# Design review: a minibinder against a bacterial YcfA-like protein

Target, the YcfA-like protein: MPKTPRLTAKEVIKQLKQSGFIEVSQTGSHLKLFNPETKRTAIVPIHQGKMIPIGTLKSIEKQSGISFK

Starting binder: SLSVEEQMRELAEAFRRGEASPIRTADRLMDIGEDVIYLDARIALRYADRFARMARAALRRGDREAAELLLGVRVARLYANIAIEEEENQ

Backbone model:
Amino acid sequence: MPKTPRLTAKEVIKQLKQSGFIEVSQTGSHLKLFNPETKRTAIVPIHQGKMIPIGTLKSIEKQSGISFK
Amino acid sequence: SLSVEEQMRELAEAFRRGEASPIRTADRLMDIGEDVIYLDARIALRYADRFARMARAALRRGDREAAELLLGVRVARLYANIAIEEEENQ
Repeated sequence: MPKTPRLTAKEVIKQLKQSGFIEVSQTGSHLKLFNPETKRTAIVPIHQGKMIPIGTLKSIEKQSGISFK
Repeated sequence: SLSVEEQMRELAEAFRRGEASPIRTADRLMDIGEDVIYLDARIALRYADRFARMARAALRRGDREAAELLLGVRVARLYANIAIEEEENQ
């Protein structure tokens, strides 16, 4: 069974920021965050009020190097 | 309504014609990855390769925004690979 939690975009962004990511730009419906220490970029789709689909969250984990809780 | 192939082809043509910027192309490519890429992940991977080649060519010509398209390609590949893994585990 997958261990990935069900999170909103807001919750994902919060955890990214807690790990050192900062918001750098937004292109349409996609928010770009960057961690200056690890040099990683993470792209988070913004769909108001919705849980991020599990596949999308797994993609963000691979992009960011963060395991979400 | 439009298949993964039709959406990818339409996007690639718009980019090649200069009708979509690299940034808009990246944004749309990631939307396709979020919404429908799981319907035909292998076609999506073929188009990701095409977008990568076009983005690298644009970078060589000095279009620095094409780096954003390469990022969008990497994200789309991650969506496609995750979709394949999920299908194999079901």

All structures and outcomes described here were computed, and none was confirmed by experiment.

1. Glu34Tyr, in the binder's second helix, lowered predicted affinity relative to the starting design. The glutamate had hydrogen-bonded to target His30 and His47 and rested against Pro45. With tyrosine, the binder could not be placed reliably, suggesting that a bulky neutral ring was a poor substitute for a carboxylate beside these histidines.

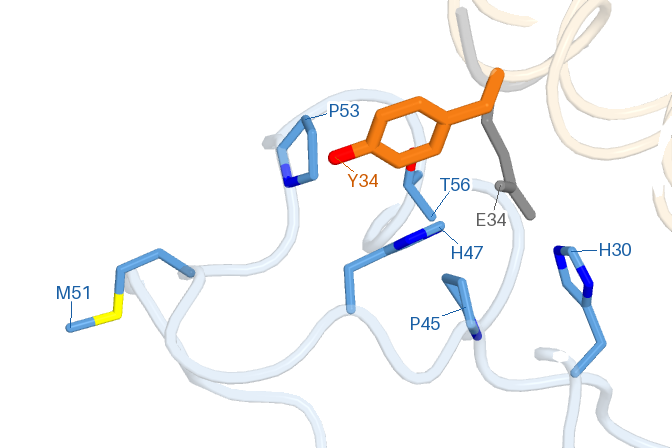
Glu34Tyr is shown with the old side chain in gray, the new one in orange, and target His30, Pro45, His47, Met51, Pro53 and Thr56 in blue. The close-ups each come from a single predicted structure, whose polar contacts are dashed; the text follows the consensus of the predictions, so the two can differ.

2. Ala67Phe, in the fourth helix, increased predicted affinity greatly, and this candidate became the best design so far. Neither residue touched the target consistently, so direct contacts did not explain the gain. The larger ring may have steadied the binder next to its Glu68, which formed a salt bridge with target Lys32.

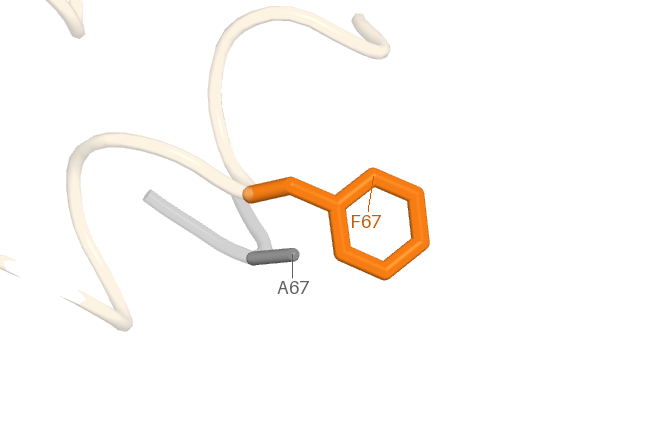
Ala67Phe is shown with no target residue near enough to draw.

3. Leu39Arg, in the third helix, was disfavored by the calculation and dropped. Position 39 had no lasting target contact before or after. Binder Ile37 gained a contact with target Gly55, but this offered no clear reason for the decline.

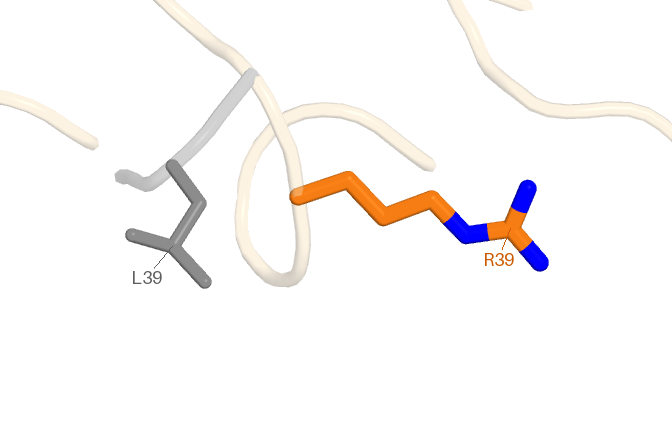
Leu39Arg is shown with the old binder overlaid on the new pose and no target residue nearby.

4. With Leu71Phe/Val75Thr, both in the fourth helix, predicted affinity decreased. Leu71 had lain against target Lys32, Thr41 and Ile43; phenylalanine lost Thr41, while threonine at 75 still reached Ile43. Contacts also shifted elsewhere: among other changes, binder Ile23 and Asp27 left target Thr27, and binder Met30 traded Ile43 for Thr27. Added bulk, added polarity or both may have disturbed the nonpolar cluster around Ile43.

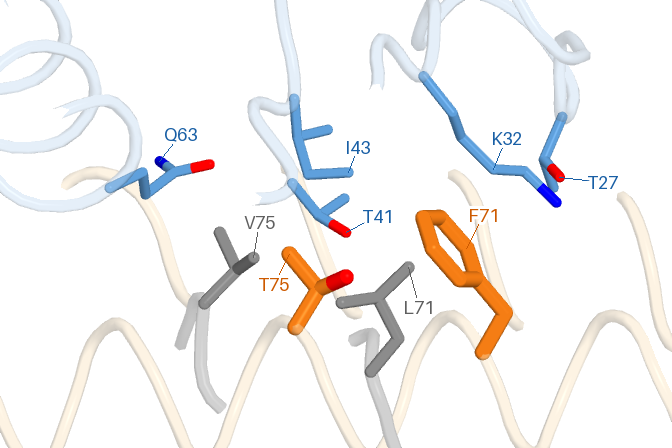
Leu71Phe/Val75Thr is shown with target Thr27, Lys32, Thr41, Ile43 and Gln63.

5. Asp27Glu/Glu34Arg, in the second helix, gave much lower predicted affinity. Asp27 had touched target Thr27 and Gly28 and hydrogen-bonded to the Ser29 backbone and to His30, which binder Glu34 also engaged. No dependable binding arrangement remained. Lengthening one acid or reversing the other's charge could each have broken this network.

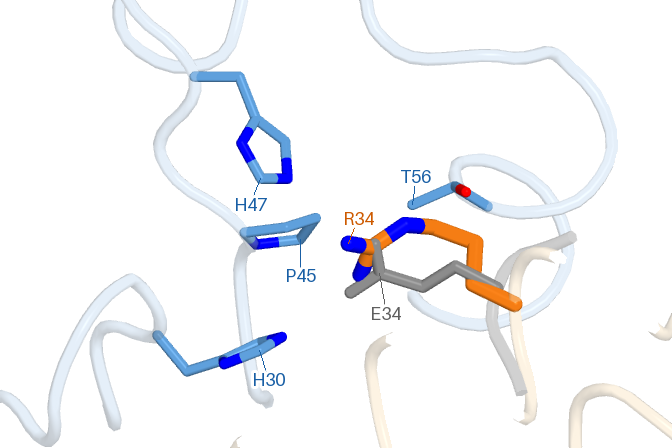
Glu34Arg is overlaid on the earlier design's pose, with target His30, Pro45, His47 and Thr56.

6. Phe67Ala/Val73Ile, in the fourth helix, was strongly disfavored by the calculation. Neither position had made a steady target contact, yet the binder's placement became uncertain. The result agreed with the earlier benefit of Phe67, although the larger side chain at 73 may also have strained the fold.

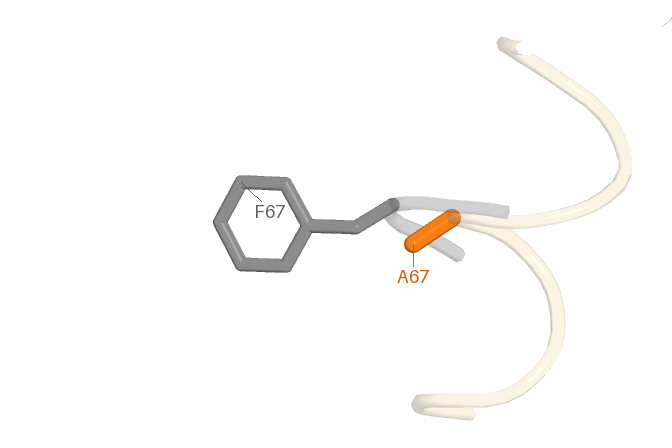
Phe67Ala is shown with no target residue in drawing range.

7. For Asp27Glu/Asp31Glu, in the second helix, predicted affinity decreased sharply. Asp27 had hydrogen-bonded to target Ser29 and His30, while Asp31 had only grazed those residues and His47. The candidate had no trustworthy position on the target. Both mutations preserved charge, which pointed to side-chain length as the problem without showing at which position.

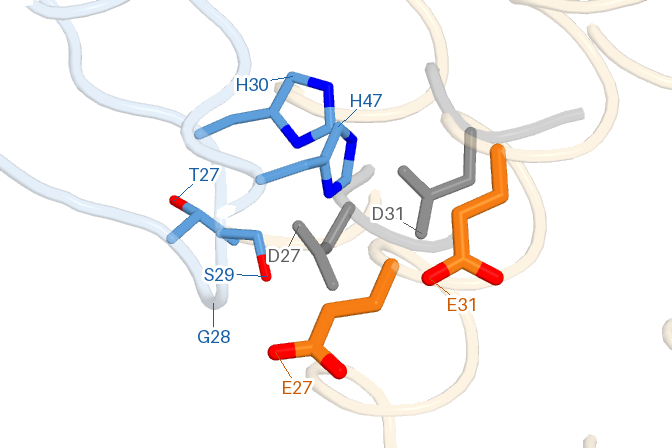
Asp27Glu/Asp31Glu is shown with target Thr27, Gly28, Ser29, His30 and His47.

8. Met54Leu/Leu71Met, in the third and fourth helices, left predicted affinity far lower. Position 54 stayed off the interface. Methionine at 71 kept target Ile43 but exchanged Lys32 and Thr41 for Thr27. Binder Glu68 swapped its salt bridge to Lys32 for a hydrogen bond to Thr27, and binder Met30 lost Ile43. The flexible methionine may have filled this site less well than branched leucine, though Met54Leu could also have contributed.

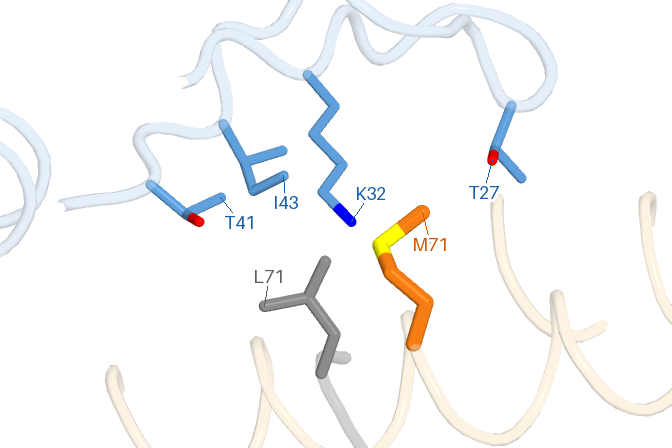
Leu71Met is shown with target Thr27, Lys32, Thr41 and Ile43.

9. Glu13Arg/Ile37Gly was favored by the calculation and joined Phe67 in the best design so far. Neither position, 13 in the first helix or 37 in a loop, held a target contact before or after. Glycine may have eased the turn, or arginine may have improved the binder's charge balance, but their effects were not separated.

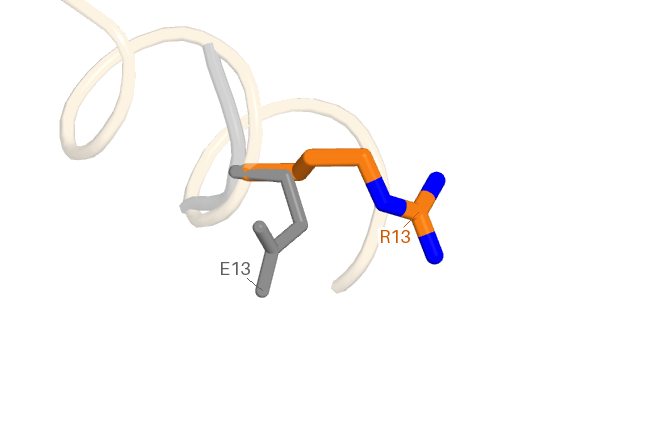
Glu13Arg is shown with no target residue close by.

10. With Gln7Arg, in the first helix, predicted affinity was higher, and the mutation was carried forward. Neither side chain engaged the target steadily, leaving the gain unexplained by contacts. An indirect effect was plausible, since arginine suits helices and can pair with a binder's own acidic residues.

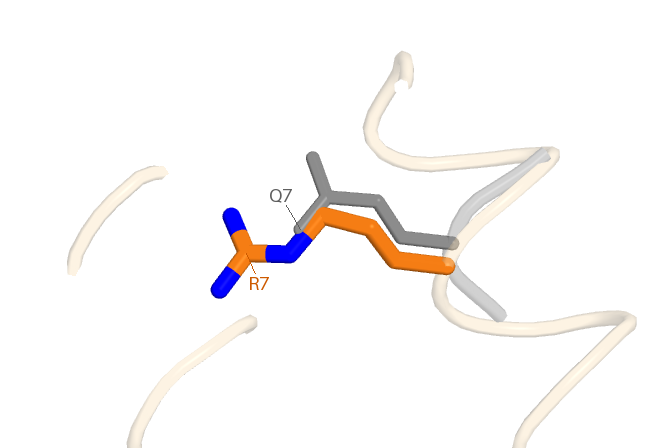
Gln7Arg is shown with no target residue near enough to appear.

11. Ala12Arg/Val75Thr decreased predicted affinity. Position 12, in the first helix, remained outside the interface, and Thr75 kept valine's contact with target Ile43. Binder Leu78 gained target Ser59, but binder Ile23, Met30 and Leu71 lost target Thr27, Ile43 and Thr41, respectively. The same losses had accompanied Val75Thr in candidate 4, suggesting that a hydroxyl suited this patch poorly, although the mutation was never tested alone.

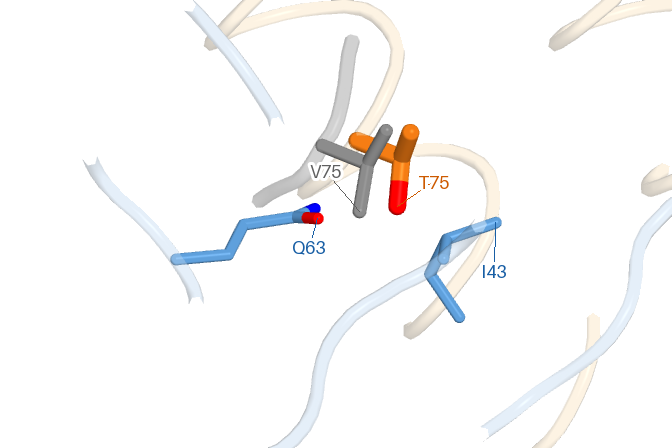
Val75Thr is shown with target Ile43 and Gln63.

12. Leu39Lys left predicted affinity about the same and was not kept. Like leucine, lysine at this third-helix position made no stable target contact. Positive charge alone therefore seemed an unlikely explanation for arginine's earlier penalty, though the two were tested in different backgrounds.

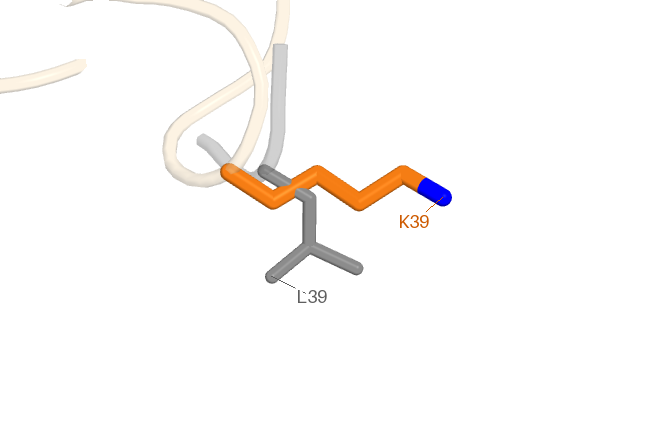
Leu39Lys is shown with no target residue in its vicinity.

13. Asp31Ile, in the second helix, was heavily disfavored by the calculation. In the best design so far, Asp31 hydrogen-bonded to target Ser29, whereas isoleucine merely brushed Ser29 and His30. Binder Asp27 picked up a hydrogen bond to Ser29, evidently without compensating. Together with candidate 7, this suggested that the target loop preferred a short polar partner at 31.

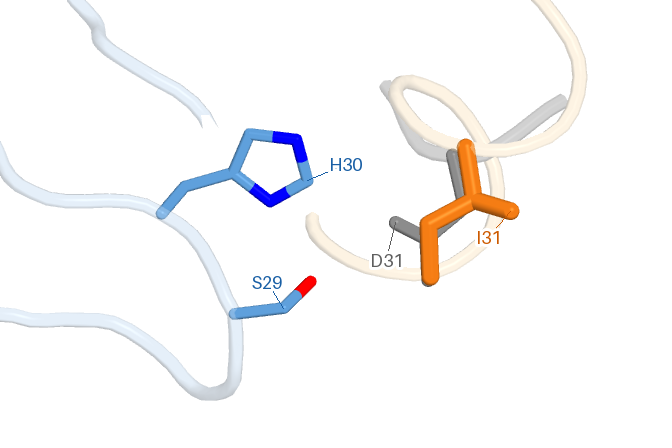
Asp31Ile is shown with target Ser29 and His30.

14. Glu10Arg, in the first helix, made little difference to predicted affinity and was set aside. Neither residue had a persistent target contact. Adding arginine to this helix was thus no general route to improvement.

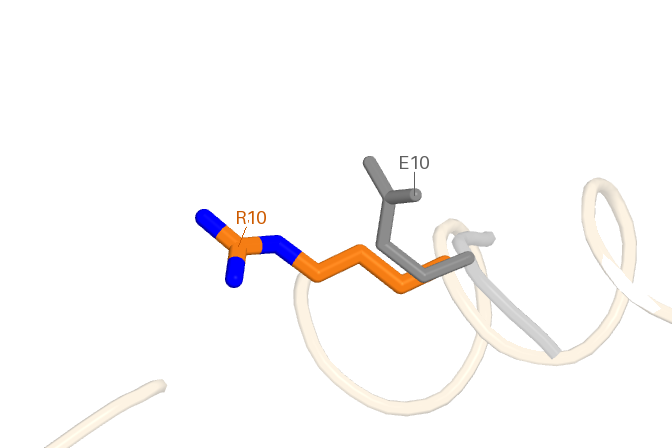
Glu10Arg is shown with no target residue close enough to draw.

15. With Glu10Arg/Gly33Ala, predicted affinity was essentially unchanged, and neither mutation was retained. Both positions lacked steady target contacts before and after. Since Glu10Arg alone had been neutral, the second helix appeared to tolerate an added methyl group at 33 without benefit.

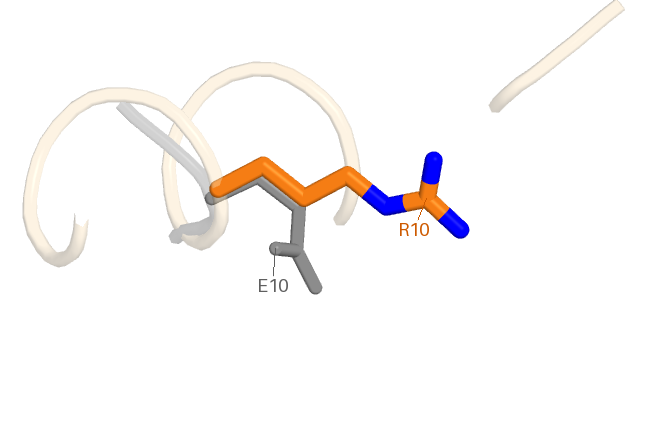
Glu10Arg, from the paired mutations, is shown with no target residue nearby.

16. Leu39Lys/Ala80Pro brought a large decrease in predicted affinity. Neither original residue had held a target contact, but the candidate could no longer be positioned with confidence. Leu39Lys alone had been neutral, which implicated the proline. Lacking a backbone amide hydrogen, it probably distorted the fourth helix amid binder residues Leu78, Tyr79 and Ile82, which faced the target.

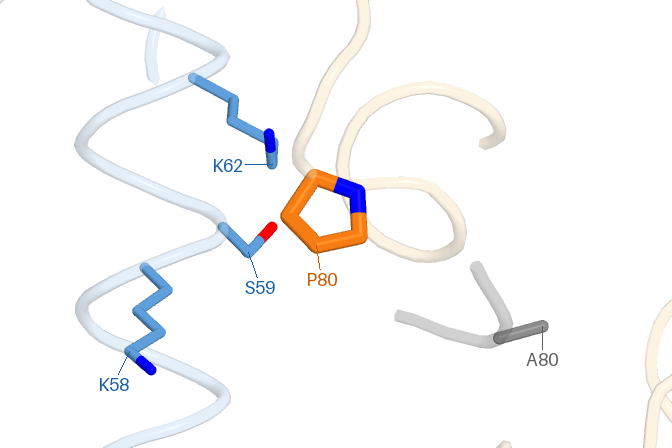
Ala80Pro is overlaid on the earlier design's pose, with target Lys58, Ser59 and Lys62.

The best design overall was candidate 10, carrying Gln7Arg/Glu13Arg/Ile37Gly/Ala67Phe. Its interface was confidently modelled and its predicted affinity was far higher than the starting design's, although none of the mutated residues contacted the target steadily.

Final binder: SLSVEERMRELARAFRRGEASPIRTADRLMDIGEDVGYLDARIALRYADRFARMARAALRRGDREAFELLLGVRVARLYANIAIEEEENQ

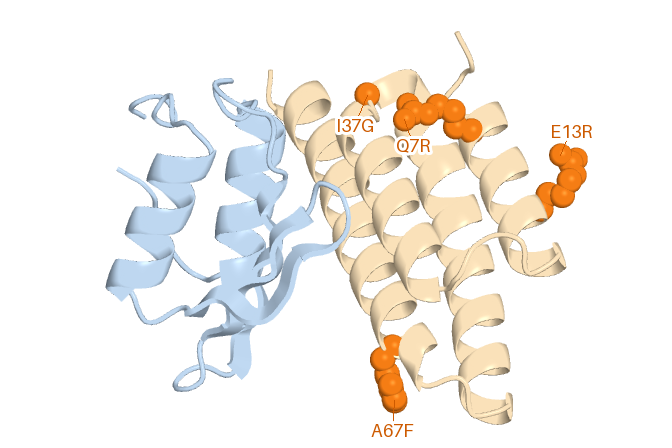
The final complex is shown with the target in pale blue, the binder in pale orange and the side chains that differ from the start as orange spheres.

The predictions favored a binder that met this target with two helices. On the second helix, they favored the short acids Asp27 and Asp31 at target Ser29, with Asp27 and Glu34 hydrogen-bonding to His30, and nonpolar Ile23 against target Thr27. Around target Ile43 they favored the binder's nonpolar Met30, Leu71 and Val75, flanked by Glu68 pairing with target Lys32.

Further along the fourth helix, binder Leu78, Tyr79 and Ile82 covered the target helix from Thr56 to Gln63, while binder Glu85 and Glu86 formed salt bridges with target Lys62 and Lys58, respectively. These positions were never mutated, so their preferences remained untested.

The calculation disfavored candidates that lengthened or replaced the acids at 27, 31 and 34, reshaped Leu71, made Val75 polar or put proline in the fourth helix. It favored keeping the contact residues and Phe67, and seeking gains in the surrounding scaffold.